How does a small protein hold on to a surface that mixes exposed strand backbone, oily side chains and scattered charges? Backbone needs hydrogen-bond partners, oily groups favor cover, and charged groups are costly to take out of water. That is the problem posed by this site on a MOSC domain-containing protein from Actinomycetota. All structures and binding effects described here are predicted by computation, not measured in a laboratory.

Target sequence: MGFGRRCFFGHPWRVFEENAVSGFVEGIYVASRAGARAERVGEARALVGRGLEGDRYAEGAGHWSRFGRSCEVTLVEAEDLEAMEREAGVRVMGGEHRRNVVLRGLGLDGVRRKKFRIGEAVFEYQKPCSICRYVERLTEPGMTEALKGRGGICARVVEEGEIREGDPVSVM

Starting minibinder, 84 residues: MKTPEELFEERMAAIKEVAKKIQNARSPEEAIRIIEDAIAKAGGNELLRKQLEYNKRKVIEKRGQKGFTIKISKYRLEYQAPPQ

Modelled complex:
Amino acid sequence: MGFGRRCFFGHPWRVFEENAVSGFVEGIYVASRAGARAERVGEARALVGRGLEGDRYAEGAGHWSRFGRSCEVTLVEAEDLEAMEREAGVRVMGGEHRRNVVLRGLGLDGVRRKKFRIGEAVFEYQKPCSICRYVERLTEPGMTEALKGRGGICARVVEEGEIREGDPVSVM
Amino acid sequence: MKTPEELFEERMAAIKEVAKKIQNARSPEEAIRIIEDAIAKAGGNELLRKQLEYNKRKVIEKRGQKGFTIKISKYRLEYQAPPQ
């Protein structure tokens, strides 16, 4: 059953369906400062040019912020995190991966050079996330090796809005 | 025990029905009642309940405006009050 546009007198609501769904948000994590523990939140506001409100990079307090690197929001696949725990034995399901958004049901290679919507916000793929020893110093030995090929992506915010756990993800 | 994927499909189906009913609602107040009914039927699907409570709050916050927009999952719902 589909939705249509209606411009009739006496029909005060119009409903529009966005793009086809490709996955959903399993978790959202923010860390207020470099070195602070990433905390799981039920929702976050995405801000153009900044990232997630309250997160280290949106506040200019991220490890890489002073080097001019643009990494507003980081995203990782839940399936990759599960494989990391299974295959490398590192603990990651509590936010140790230090990425902002955990997605399920969407291969992040599929959003390369594309925009994608989560909740009220729109994001645009920028690049694969860097993997460095800084993350390992904050977590445990073996973390950098475990993240290879599974470290997720960096994206920029192109339309502001709230994102929430459980939100669908659609590729535009 | 349901998988995360099964719970997600339940959420999407319930939200689609809410959007469909709101399309035919005559007021923000009727939309609120539609969302409340869906909350009551959400059962053990906690993320669905949380999503619907959020959506209800957004309609309540905006219901006095002559026109406003609400996002419910992948649906954009636009309200425009009828002329007096």
């Amino acid at each position: 059953m589909g939705f249509g546009r209606r411009c009739f007198f006496g029909h005060p609501w119009r409903v529009f369906e966005e793009n086809a769904v490709s996955g959903f948000v399993e978790g959202i994590y923010v860390a207020s400062r470099a070195g602070a523990r990433a905390e799981r939140v039920g929702e976050a506001r995405a801000l153009v040019g900044r990232g997630l409100e309250g997160d280290r990079y949106a506040e200019g307090a991220g490890h890489w912020s002073r080097f001019g690197r643009s990494c507003e929001v980081t995203l990782v696949e839940a399936e990759d995190l599960e494989a990391m725990e299974r295959e490398a034995g590192v603990r990651v399901m509590g936010g140790e991966h230090r990425r902002n958004v955990v997605l399920r049901g969407l291969g992040l290679d599929g959003v390369r050079r594309k925009k994608f919507r989560i909740g009220e916000a729109v994001f645009e793929y920028q690049k694969p996330c860097s993997i460095c020893r800084y993350v390992e110093r904050l977590t445990e030995p073996g973390m950098t090796e475990a993240l290879k090929g599974r470290g997720g992506i960096c994206a920029r915010v192109v339309e502001e809005g709230e994102i929430r756990e459980g939100d669908p993800v659609s590729v535009m | 025990m349901k998988t995360p994927e099964e719970l997600f499909e339940e959420r999407m189906a319930a939200i689609k029905e809410v959007a469909k009913k709101i399309q035919n609602a005559r007021s923000p107040e009727e939309a609120i009642r539609i969302i409340e009914d869906a909350i009551a039927k959400a059962g053990g699907n906690e993320l669905l309940r949380k999503q619907l409570e959020y959506n209800k709050r957004k309609v309540i916050e905006k219901r006095g405006q002559k026109g406003f927009t609400i996002k419910i999952s992948k649906y954009r719902l636009e309200y425009q009050a009828p002329p007096q």

The binder's second strand pairs with the target backbone from P12 to F16, while its helices reach the target's W13, F24 and R164. Each variant is compared with the template, the best design so far. Changes always name binder residues.

## Two rings and an alanine

What does A31F/Y54A/Y79H do? A31 rests on the target's W13, Y79 on its P12 and W13, and Y54 lies against its R164 while hydrogen bonding to E120. The variant is expected to hurt badly. No reliable pose emerges. Crowding at W13 or the loss of either tyrosine could be responsible.

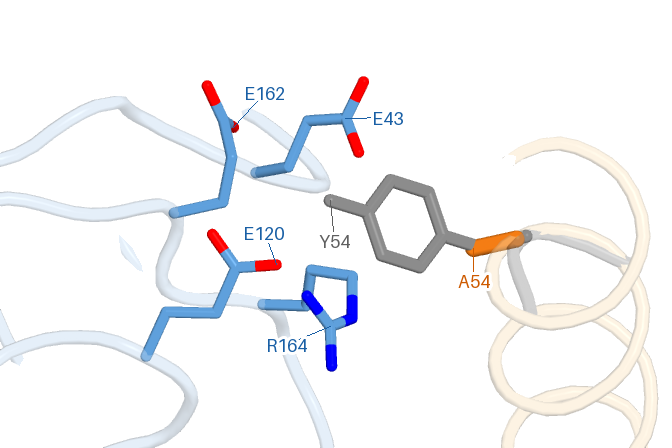
Y54A laid onto the earlier pose near target E120 and R164, with the old side chain gray, the new one orange and target residues blue. Here and below, any dashes link polar atoms that lie close in one sampled model; the text counts only contacts that most of the models share.

## The start of helix 1

P4 only grazes the target's F24, E26 and R104, so how does P4V fare? It is expected to hurt. Valine does settle against F24, but proline suits a helix's first turn, and that may be worth more than the contact.

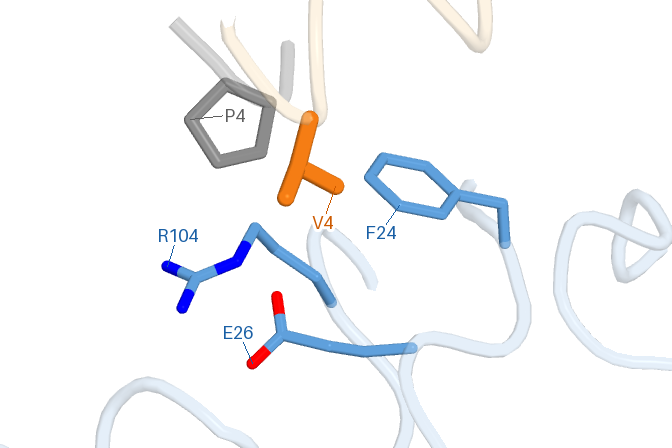
P4V beside target F24, E26 and R104.

## A lysine in the loop

K74 touches the target's E17 and V21, forms a salt bridge with E17 and makes a backbone hydrogen bond to E18. What follows from K74G? The change is expected to help, and it enters the template. The backbone bond survives, and binder K58 gains a salt bridge to target E120, though binder Y75 leaves V15. Glycine may let the loop turn with less strain.

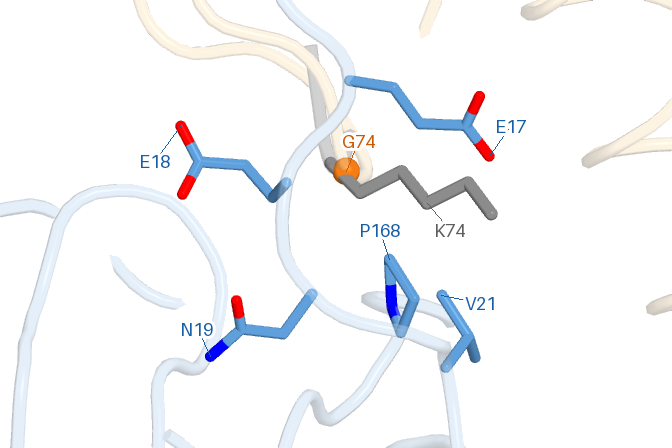
K74G near target E17, E18 and V21.

## Position 4 on the new template

With G74 in place, P4 still brushes the target's F24 and R104. How does P4V do now? Here it is expected to hurt severely. Valine again meets F24, and binder Q51 gains a hydrogen bond to target D167. The contacts do not explain the loss, which again suggests that proline shapes the helix start.

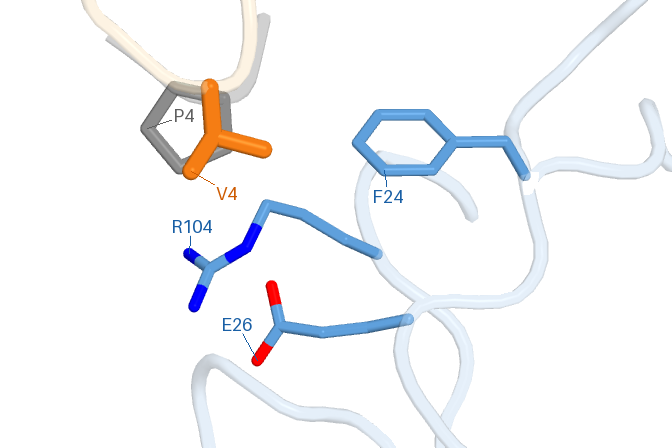
P4V on the G74 template, beside target F24, E26 and R104.

## Two acids and an isoleucine

A31 sits on the target's W13, L47 on its E165, and R76 lies over its F16, bonded backbone to backbone. What comes of A31E/L47D/R76I? A large penalty: the set is expected to hurt, and its pose is uncertain. Acids against a tryptophan and a glutamate are plausible causes, though neither is tested alone.

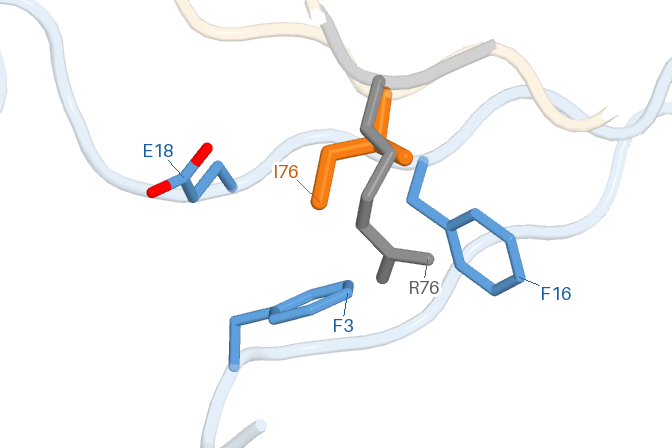
R76I near target F16 and E18.

## Helix tip, loop and strand

What happens with P4E/S73V/Y75K? P4 skims the target's F24 and R104, S73 touches its P168, and Y75 leans on its E17. Together they are expected to hurt greatly. The binder has no dependable placement, so contacts offer no explanation, although losing P4 may contribute.

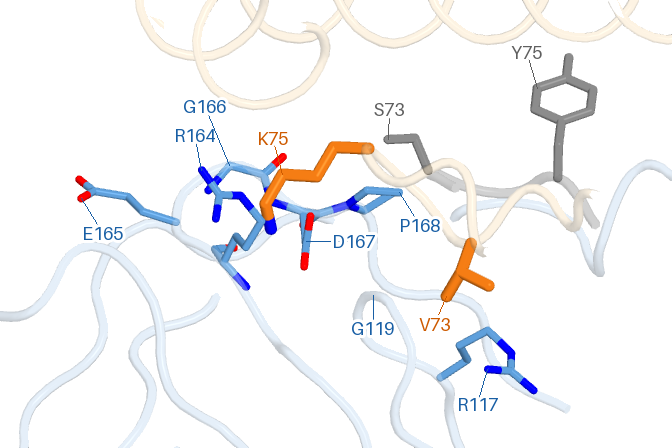
Y75K and S73V laid onto the earlier pose, with target R117, R164 and P168 among the residues drawn.

## An arginine on helix 1

R11 hardly reaches the target's F24 and G166. Does R11Q alter anything? It is expected to make no real difference, and the template stays. Glutamine hydrogen bonds to the G166 backbone, but an exposed bond may merely replace one to water.

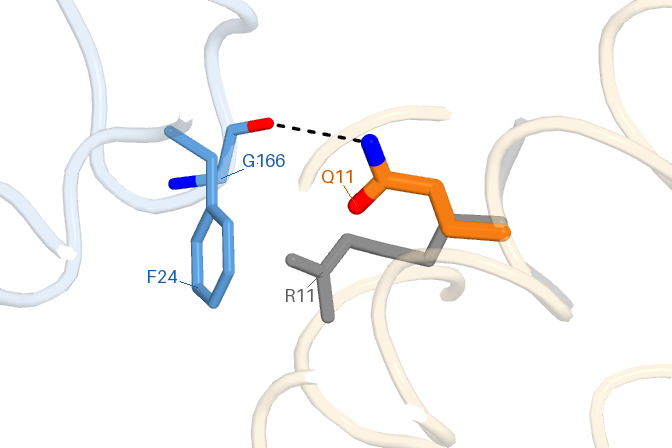
R11Q near target F24 and G166.

## The tail

P82 lies on the target's F8 and P12, so what does P82E bring? The predicted effect is neutral, and the change is not kept. Glutamate only brushes the target's G10 and H11, suggesting that the proline's packing contributes little.

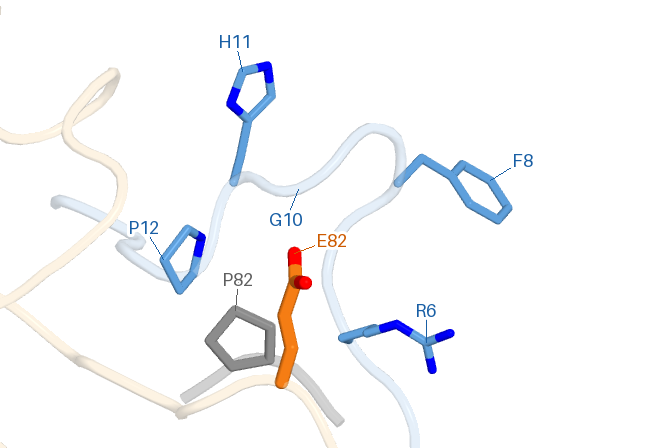
P82E near target F8, G10, H11 and P12.

## Helix 1 and the hairpin

How does F8H/S73P/R76M fare? Binder F8 covers the target's V21, F24 and P168, S73 also touches P168, and R76 pairs with and rests on F16. This combination is expected to help and becomes the template. H8 retains only F24, while P73 and M76 keep their predecessors' contacts. Binder K50 gains a backbone hydrogen bond involving target R164, and K58 loses its salt bridge. Proline may stiffen the loop and methionine may suit the F16 ring, but the credit cannot be divided.

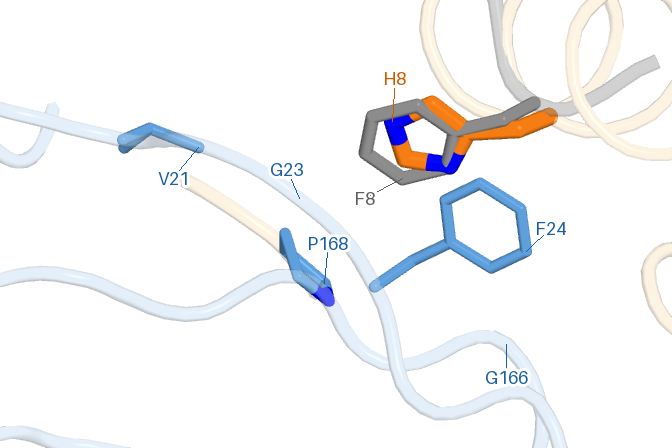
F8H beside target V21, F24 and P168.

## Helices 1 and 3

P4 is in faint contact with the target's F24 and E26, H8 rests on F24, and Y54 spans its E120, E162 and R164, hydrogen bonding to E120. What about P4K/H8F/Y54H? It is expected to hurt considerably. K4 forms a salt bridge with target E26 but approaches the like-charged R104. Binder F8 regains P168, and H54 bonds to R164 instead of E120. Losing P4 is a reasonable suspect, given P4V.

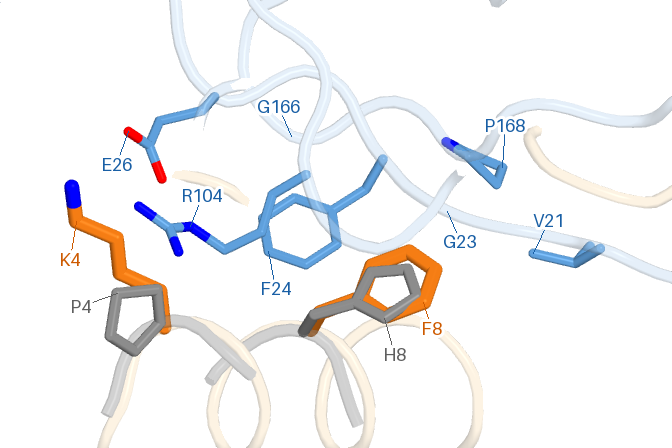
H8F and P4K near target F24, E26, R104 and P168.

## Two polar residues and a leucine

What does N24R/Q51L/L77V do? N24 grazes the target's G10 and H11, Q51 grazes its R164 and D167, and L77 packs against its W13 and V15. The three are expected to hurt a great deal. V77 keeps both partners, R24 scarcely touches H11, and L51 has no lasting contact. The pose shifts, separating binder M12 from P168 and breaking Y54's bond to E120. The shorter valine might pull the binder out of position.

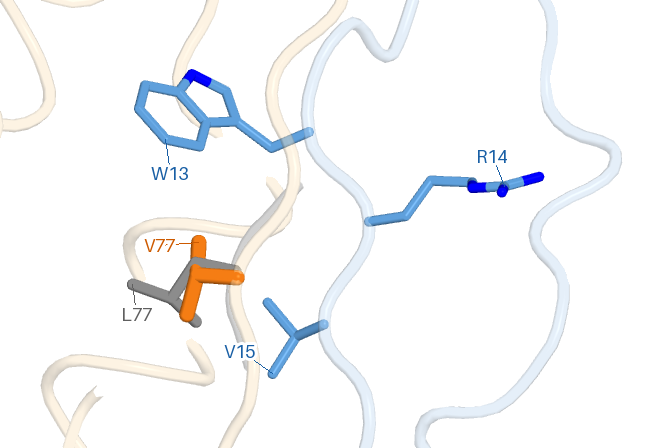
L77V near target W13, R14 and V15, with the old binder laid onto the new pose.

## A lysine on strand 1

K71 lies along the target's R117 and E120. How would K71F do? On this template it is expected to hurt sharply. The ring barely reaches R117 and leaves E120, so it probably fails to replace the flexible lysine's packing in this setting.

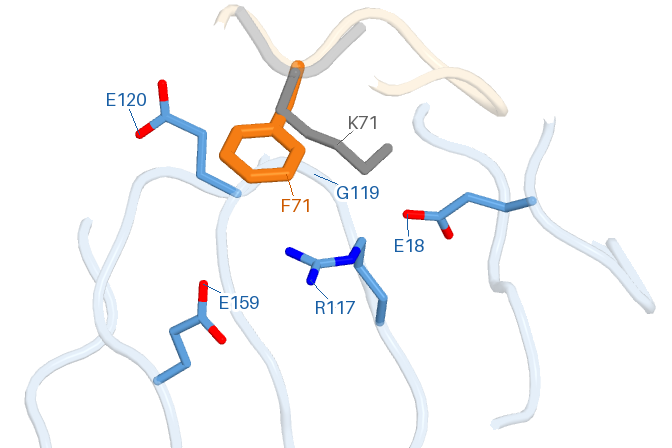
K71F near target R117 and E120.

## The loop after helix 1

R26 just skirts the target's G10 and P12. What follows from R26G? It is expected neither to help nor to hurt, so the template stands. Glycine still grazes P12, and the arginine presumably points mostly into water.

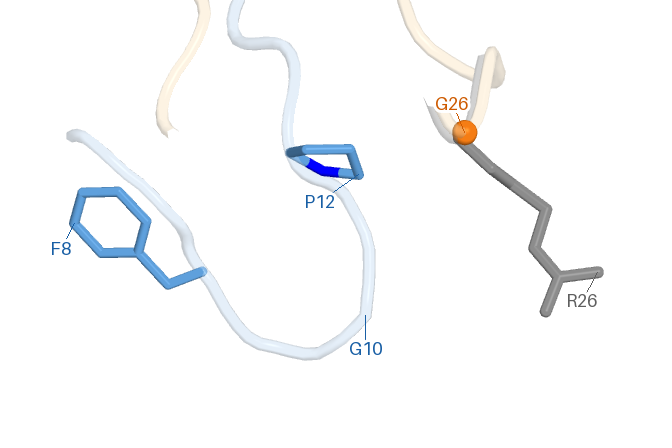
R26G near target G10 and P12.

## Two similar charges and a proline

What comes of E5D/H8P/K71R? E5 lightly touches the target's F24 and R104, H8 sits on F24, and K71 on R117 and E120. The variant is expected to hurt heavily and has no trustworthy pose. Proline within a helix removes a backbone hydrogen bond, making H8P the likeliest cause, though it is not isolated.

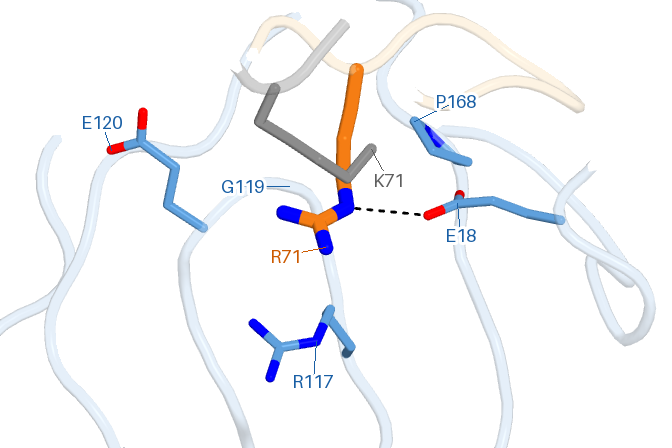
K71R near target R117 and E120.

## Three structural elements

E5 brushes the target's F24 and R104, Y54 bonds to its E120 and lies on E162 and R164, and K71 meets R117 and E120. How does E5L/Y54H/K71F fare? It is expected to help, and all three changes join the template. L5 packs on F24 and R104, H54 lies against and hydrogen bonds to R164, and F71 now reaches both R117 and E120. Binder Q51 bonds to the G166 backbone, P4 meets R104, and K58 regains its salt bridge to E120.

K71F was unfavorable alone, so context matters. Perhaps replacing Y54 frees room around E120, or L5 improves the seating enough to offset a cost.

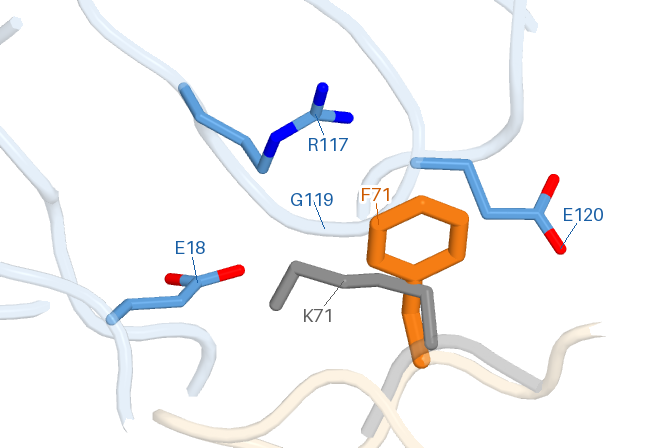
K71F within E5L/Y54H/K71F, near target R117 and E120.

## The ring at position 8

H8 rests on the target's F24, so what does H8Y do? This change is expected to hurt. Tyrosine adds contact with target P168, but binder P4 and L5 lose R104, and L5 also loses F24. The larger ring probably props the helix start away from the surface.

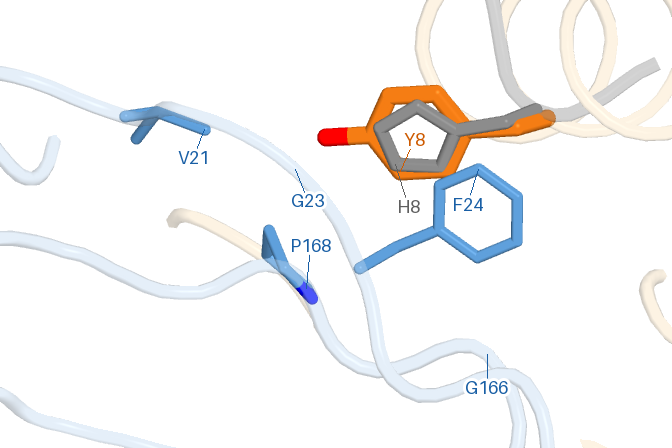
H8Y beside target F24 and P168.

## Helix 3 and the strand's end

H54 bonds to and lies on the target's R164, Y79 covers its P12 and W13, and A81 has no stable partner. What does H54Q/Y79V/A81L bring? It is expected to hurt substantially. Q54 keeps R164 and adds a hydrogen bond to target E43, but neither V79 nor L81 holds a contact, and binder S27 loses its backbone bond to W13. Removing the tyrosine ring seems the most likely cause.

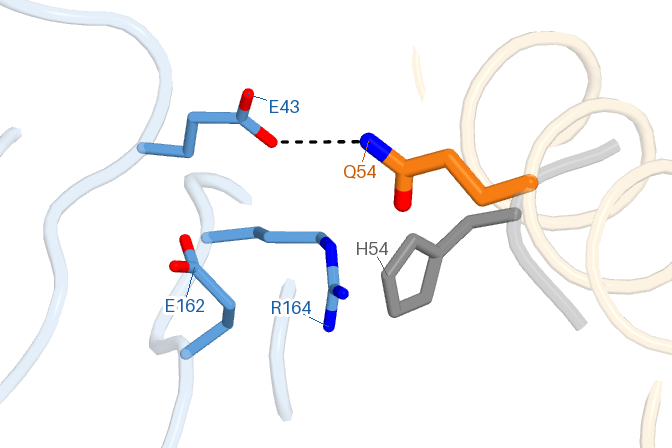
H54Q near target E43, E162 and R164.

## What this target wants

The best design carries E5L/F8H/Y54H/K71F/S73P/K74G/R76M and is predicted to be far better than the start.

Final sequence: MKTPLELHEERMAAIKEVAKKIQNARSPEEAIRIIEDAIAKAGGNELLRKQLEHNKRKVIEKRGQKGFTIFIPGYMLEYQAPPQ

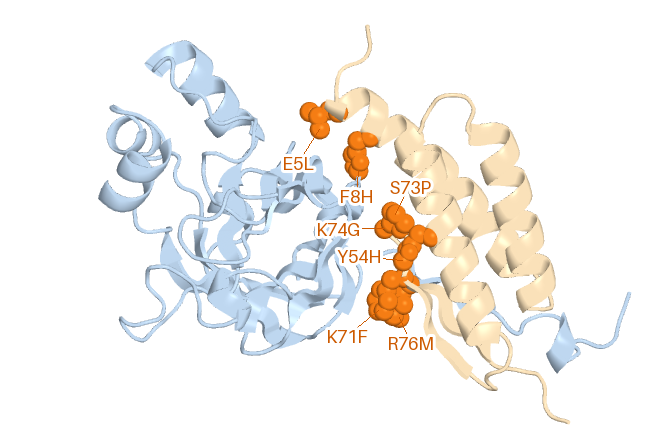
The whole final complex, with the target pale blue, the binder pale orange and side chains that differ from the start as orange spheres.

The predictions favor a binder whose backbone, at positions 74, 76, 78 and 80, pairs with the target's E18, F16, R14 and P12. Glycine suits position 74, the only gain traced to a single change. Binder I22, A31, F68, L77 and Y79 surround the target's W13 with nonpolar surface. Variants that disturb this group fare poorly, although always alongside other changes.

Near the target's F24 and R104, the models favor proline at binder position 4, leucine at 5 and a compact histidine at 8. They also favor H54 against target R164 with F71 against R117 and E120, and P73 on P168 with M76 on F16. Apart from P4 and H8, support for these choices comes only from combinations. Binder positions 11, 26 and 82 appear tolerant of the changes tried.

The predictions argue against replacing P4, putting tyrosine at 8 or introducing F71 alone, and more tentatively against proline inside helix 1, acids at 31 and 47, or a small residue at 79. An added contact is no guarantee of predicted gain when it comes at the expense of the fit nearby.